User: What surface does this minibinder cover on its target, a sigma-70 family RNA polymerase sigma factor from Lacrimispora?

Target: MKYHKLQPLNDQEKKYAEEHHGLVYHYLHKYGYSIEEYYDIAIFGYLKAVQLYHRREDLRNKFQFSTIGCLWMKSEIKDYFRAQNRQKRKSEETVISLDAKYFEREGLYNIIGGKSAEVDVLENLLLETVLDNLPDRQRKIAFLKIKGYSDKEICSMIEISSSTCYLEMKKIKVIVKELMFG

Starting binder: MKHKKRMKKIKILIKYFEKAVKKKKGKQRKFAKLALKVLRKIRKHRKREFSPSLYFLLFLLSSAAPDFQ

Here is the predicted structure of the unmutated complex.
Amino acid sequence: MKYHKLQPLNDQEKKYAEEHHGLVYHYLHKYGYSIEEYYDIAIFGYLKAVQLYHRREDLRNKFQFSTIGCLWMKSEIKDYFRAQNRQKRKSEETVISLDAKYFEREGLYNIIGGKSAEVDVLENLLLETVLDNLPDRQRKIAFLKIKGYSDKEICSMIEISSSTCYLEMKKIKVIVKELMFG
Amino acid sequence: MKHKKRMKKIKILIKYFEKAVKKKKGKQRKFAKLALKVLRKIRKHRKREFSPSLYFLLFLLSSAAPDFQ
């Protein structure tokens, strides 16, 4: 994905950013990030998303604002963890555990709304059913795949080898087969 | 993956889950009903670009179904 440098927001973008600012707090809460520690990181991704949403008609036509906002906040926090390498806590594991319980069928959709809300709800319910049947490591891997992380990123984030990730994915497929066939 | 291949897989999965709703009970039937609703919505909105979550879901269902083996 191409990086975009944040430019000064115009008046329309500033108003939109103020009105929808709750997405930042919602995102940080959803992923278990301390607002005090991570707000300054996430806000850059959020503001980039506001700007891109208002300046790129192709993005507006393809995606809801919440999708763009969450994607850019995710990217900023991911970049932060890569740059810092060392952390007092394994924030990604903590965030994943909290978020796996709190797929946002009501919160995110209620804040933002969108044309695809019904499909997203049904899709999330099906994915949640799969996730509920997985043991912890498999659930973490599956959740990160759902969020769009690559296998390489997943291995780095939860500190497992690519061979371990491959084996866990095979086990996930077995469990899904059991859900389908019994 | 090419759009034609994805839609073909979706159609096959729909037929599988239509049978499963009739034949399965309990949790498998509930899963089949939900999966069927999702797949039919995707077919109806076939021009919509697929999310990462949807790609992963289709990957899992396709990998688990015997008709894709």

Advisor: It covers helices toward the target's C-terminus: an acidic stretch with E118, D120 and E123, and hydrophobic surface including L126, L127, I146, V176, M180 and F181. All structures and binding outcomes here come from computation rather than measurement.

User: What does L57->Y do to the binder?

Advisor: It ranks far lower than the start. L57, in the binder's third helix, rests against target L126 and L127, while the variant cannot be placed reliably. Tyrosine may be too bulky or polar for that spot.

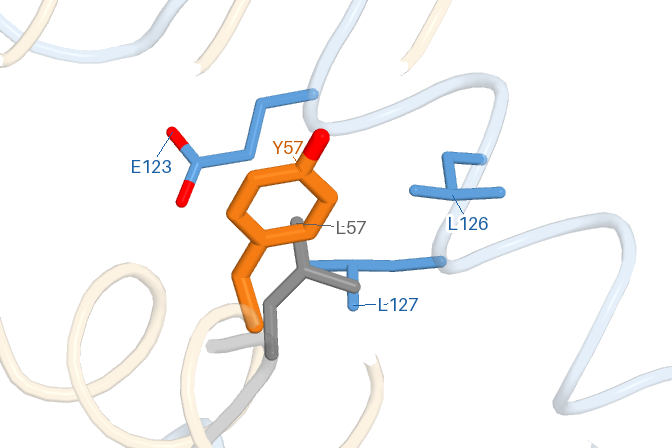
L57->Y beside target E123, L126 and L127, with the old side chain gray, the new one orange and target residues blue. Dashes in these pictures mark polar contacts in a single prediction; the discussion ignores those that don't recur across predictions.

User: And S53->K?

Advisor: Predicted binding is about unchanged. Binder S53 hydrogen-bonds to target E123 and, backbone to backbone, I146. Lysine instead forms a salt bridge with E123 and a hydrogen bond to N124, but binder Y16 loses target M180 and F181, perhaps offsetting the gain. The start remains the incumbent, the design each change builds on.

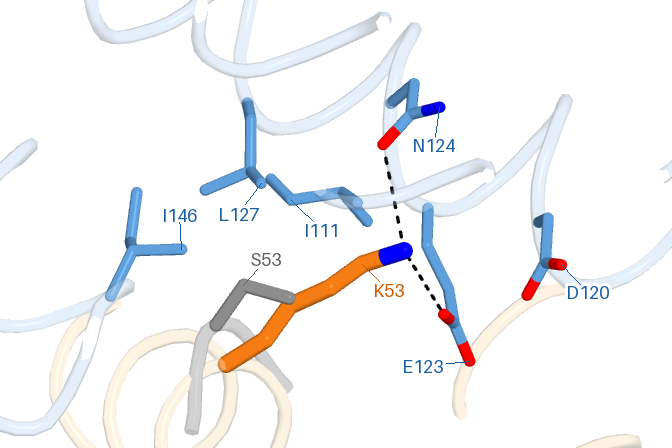
S53->K with target E123, N124, L127 and I146.

User: What about P66->W?

Advisor: It ranks about level and is set aside. Binder P66, in a loop, touches target F181, whereas tryptophan finds no lasting partner. That proline contact appears dispensable.

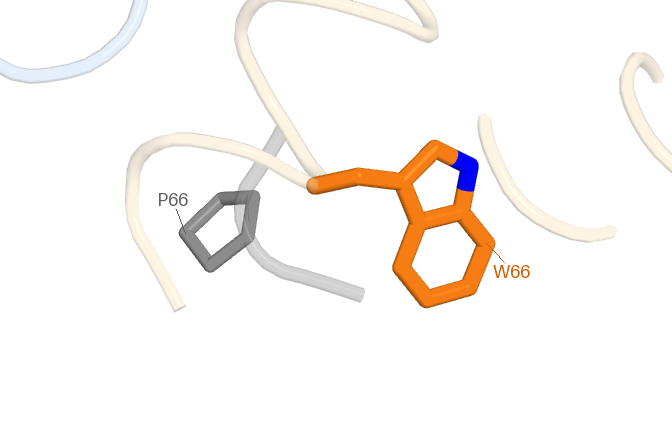
P66->W, with the old binder overlaid on the new pose.

User: How does V38->T fare?

Advisor: It comes out ahead in the prediction and becomes the incumbent. Both side chains, in the second helix, lie against target L122, E123 and L126. Threonine adds a hydroxyl at similar size, which may suit this partly charged patch. Binder K37 also gains target L122, and binder L61 gains target M180.

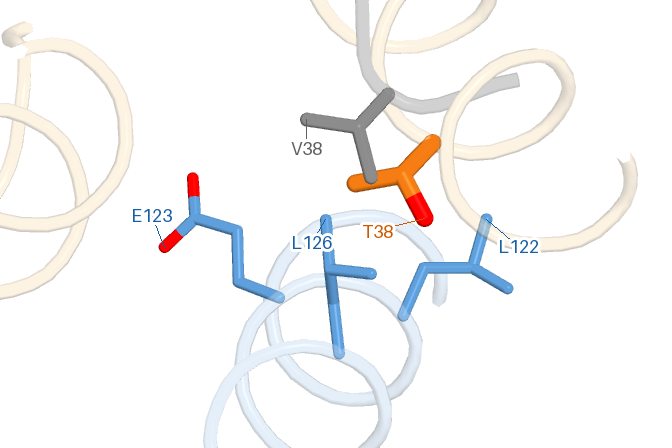
V38->T against target L122, E123 and L126.

User: What happens with K24->R + Q28->V?

Advisor: The variant roughly ties, so the incumbent stays. Arginine preserves the binder loop's hydrogen bond to the target's F181 backbone. Valine trades glutamine's contacts with target G182 and the E178 backbone for packing against F181, apparently an even exchange.

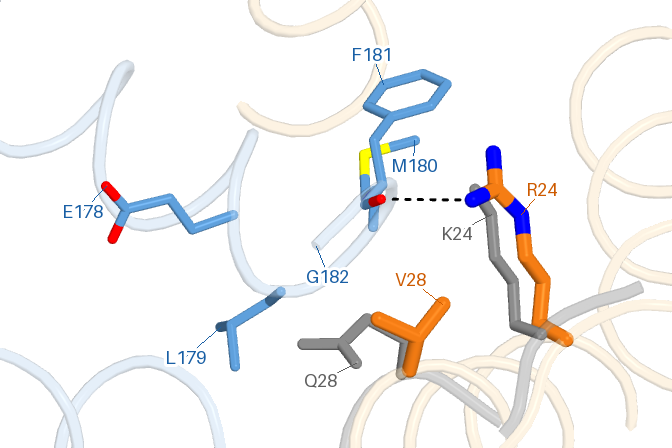
K24->R + Q28->V near target E178 through G182.

User: And F17->K + F68->N?

Advisor: Predicted binding is stronger, and both changes carry forward. In the first helix, K17 keeps phenylalanine's contact with target M180 and adds hydrogen bonds to the L179 and G182 backbones. The pose shifts, bringing binder L13 onto target M180 and F181. Binder position 68 has no stable contact either way, so lysine is the likelier contributor, though it is not tested alone.

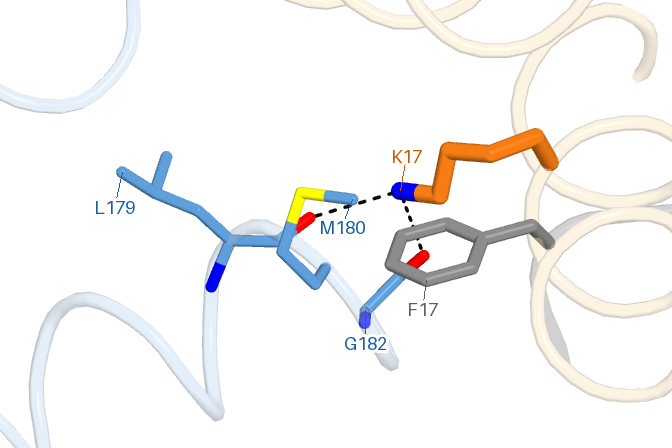
F17->K with target L179, M180 and G182.

User: What about K17->F + A64->V?

Advisor: This falls far behind in the prediction. Phenylalanine still touches target M180 but cannot make lysine's hydrogen bonds. Binder loop residue A64 only grazes target K173, while valine meets V176, K177 and M180. The binder moves, and its L13 loses target M180 and F181. Either change could be responsible.

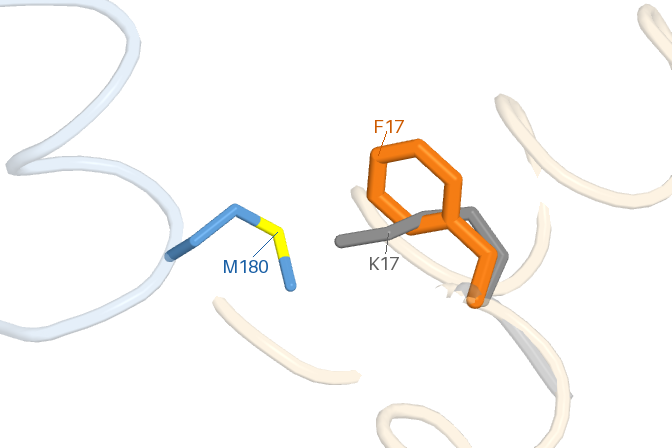
K17->F near target M180, with the old binder overlaid on the new pose.

User: How does H45->Y compare?

Advisor: It ranks about the same and is not kept. This binder loop position retains target V119 and adds K115, but the pose shifts and binder S51 loses its backbone hydrogen bond to target E123.

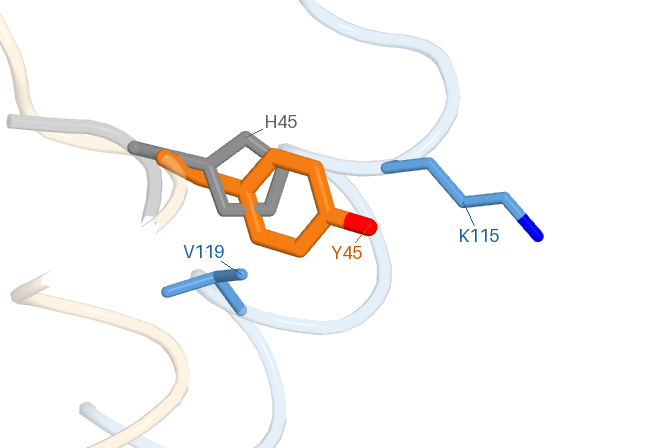
H45->Y near target K115 and V119, with the old binder overlaid on the new pose.

User: And K37->A?

Advisor: The variant is far less likely to bind, by the model. K37, in the binder's second helix, only brushes target L122, yet alanine leaves no dependable pose. So faint a contact does not explain the drop, though positive charge near the acidic stretch might matter.

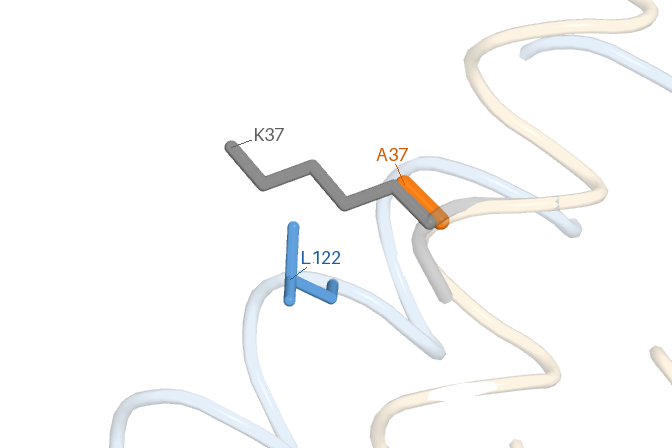
K37->A near target L122, with the variant overlaid on the earlier pose.

User: What does I42->V + S53->K do?

Advisor: It ranks much lower. In the second helix, I42 sits against target E123, which the shorter valine scarcely reaches. K53 keeps serine's contacts with target N124 and L127 and adds salt bridges to D120 and E123. However, the pose shifts, pulling binder L13 off target M180 and F181 and breaking binder K17's bond to target L179. Those losses may outweigh the new charge pairs.

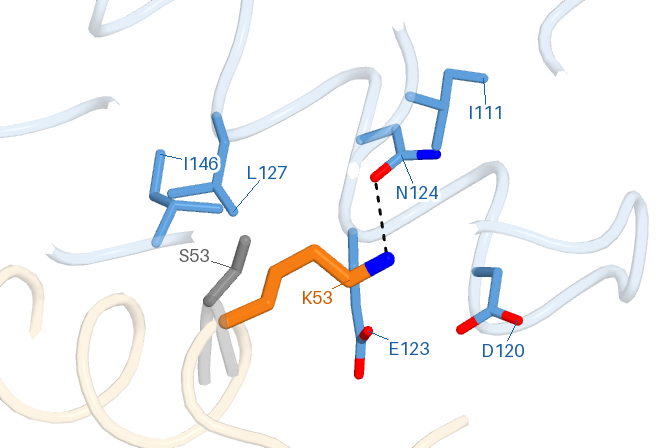
S53->K near target D120, E123, N124 and L127, with the old binder overlaid on the new pose.

User: And I42->V + L54->M?

Advisor: This ranks higher and becomes the incumbent. Both binder positions contact target E123 before and after, so the contacts do not explain the gain. Flexible methionine in the third helix might complement the smaller valine, but neither can be credited separately.

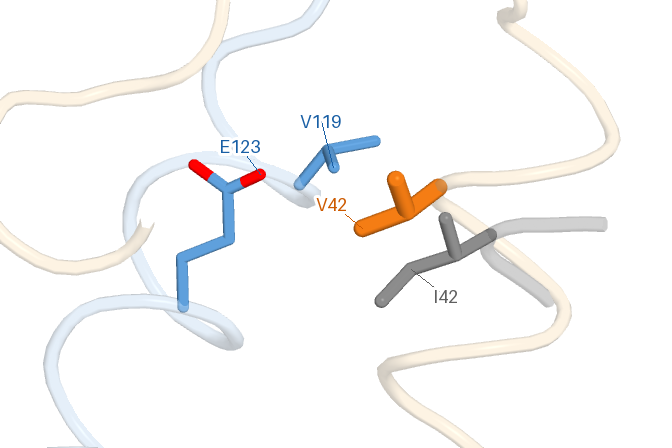
I42->V beside target V119 and E123.

User: What about Q28->V + S53->K?

Advisor: Predicted binding is much weaker. Binder position 28 has no persistent partner either way. K53 retains target N124 and L127 and reaches I146, but again the pose shifts and binder L13 and K17 lose contacts at the target's C-terminus. The repetition suggests that K53, tolerated in the starting design, conflicts with the newer arrangement.

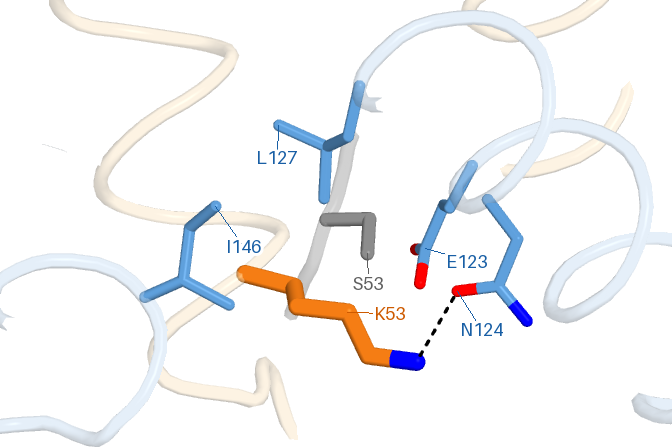
S53->K among target E123, N124, L127 and I146.

User: How does K41->Y + L61->Q fare?

Advisor: It comes out behind in the prediction. Tyrosine replaces binder K41's salt bridge to target E118 with a hydrogen bond and added packing. L61, in the third helix, covers target V176, K177, M180 and F181, while glutamine keeps only M180. Lost charge pairing, lost hydrophobic coverage or both may be the cause.

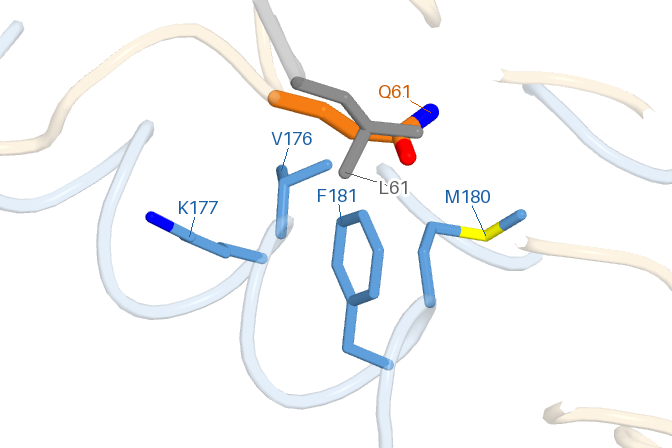
L61->Q facing target V176, K177, M180 and F181.

User: And K27->R + Q28->V?

Advisor: By the model, it is much less likely to bind. Neither second-helix position holds the target steadily in the incumbent, and afterward V28 merely skims target G182. Binder L57 loses target V130, and binder P52 meets target K30 and Y31, but these differences hardly explain so large a fall.

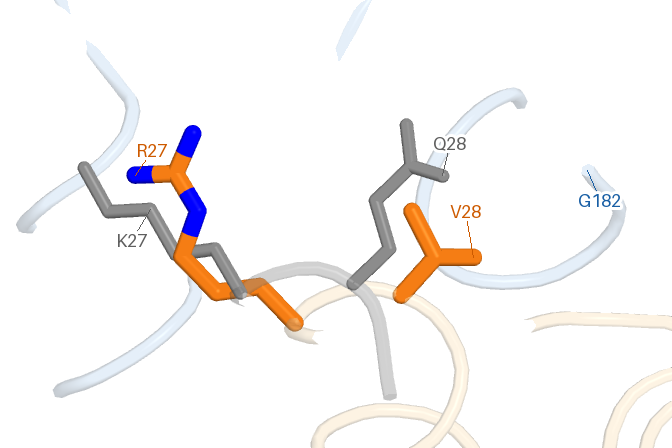
K27->R + Q28->V near target G182.

User: What happens with Q28->V + H45->Y?

Advisor: It ranks about even, leaving the incumbent in place. Binder position 28 still lacks a stable contact, and Y45 rests on target V119 as histidine does. Binder R46 takes over R48's salt bridges to target D120 and E123, possibly compensating for their loss. The tie suggests that V28 alone does not account for the earlier drops.

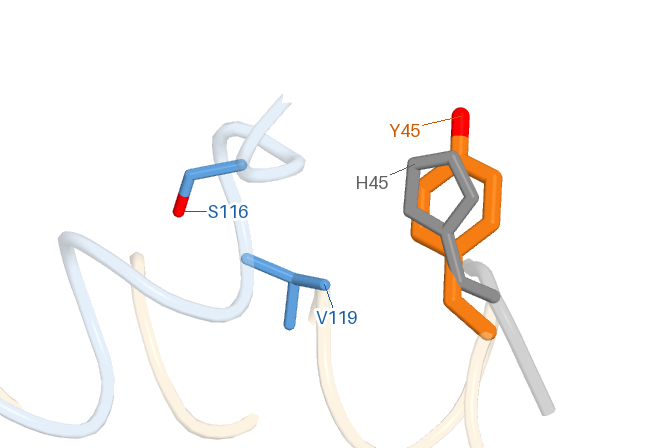
H45->Y beside target S116 and V119.

User: Which design ranks highest overall?

Advisor: The one carrying F17->K + V38->T + I42->V + L54->M + F68->N. It ranks far above the start, with a confidently predicted interface.

Final binder: MKHKKRMKKIKILIKYKEKAVKKKKGKQRKFAKLALKTLRKVRKHRKREFSPSMYFLLFLLSSAAPDNQ

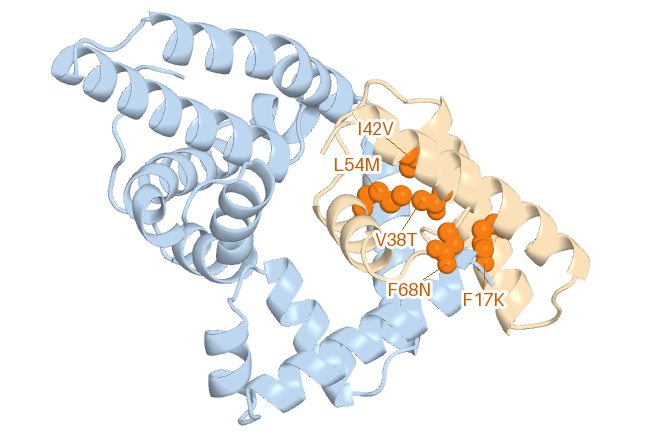
The final complex, with the target pale blue, the binder pale orange and side chains that differ from the start as orange spheres.

User: What does this target want from a binder?

Advisor: The predictions favor a hydrophobic core with polar edges. Binder F31, L34, F56, L57, L60 and L61 cover the target's nonpolar surface, including L126, V130, I146, V176 and M180. At the target's C-terminus, the favored design uses binder L13 and Y16 for packing and K17 for hydrogen bonds to the backbone.

Along the target's acidic stretch, the predictions favor positive binder residues K37, K41 and R48, small polar T38, S51 and S53, and V42 paired with M54.

They argue against tyrosine at binder position 57, alanine at 37 and, less certainly, lysine at 53 once K17 is present. K17->F + A64->V, K41->Y + L61->Q and K27->R + Q28->V are disfavored as pairs. Extra local contacts seem to offer little when they displace the binder from contacts elsewhere.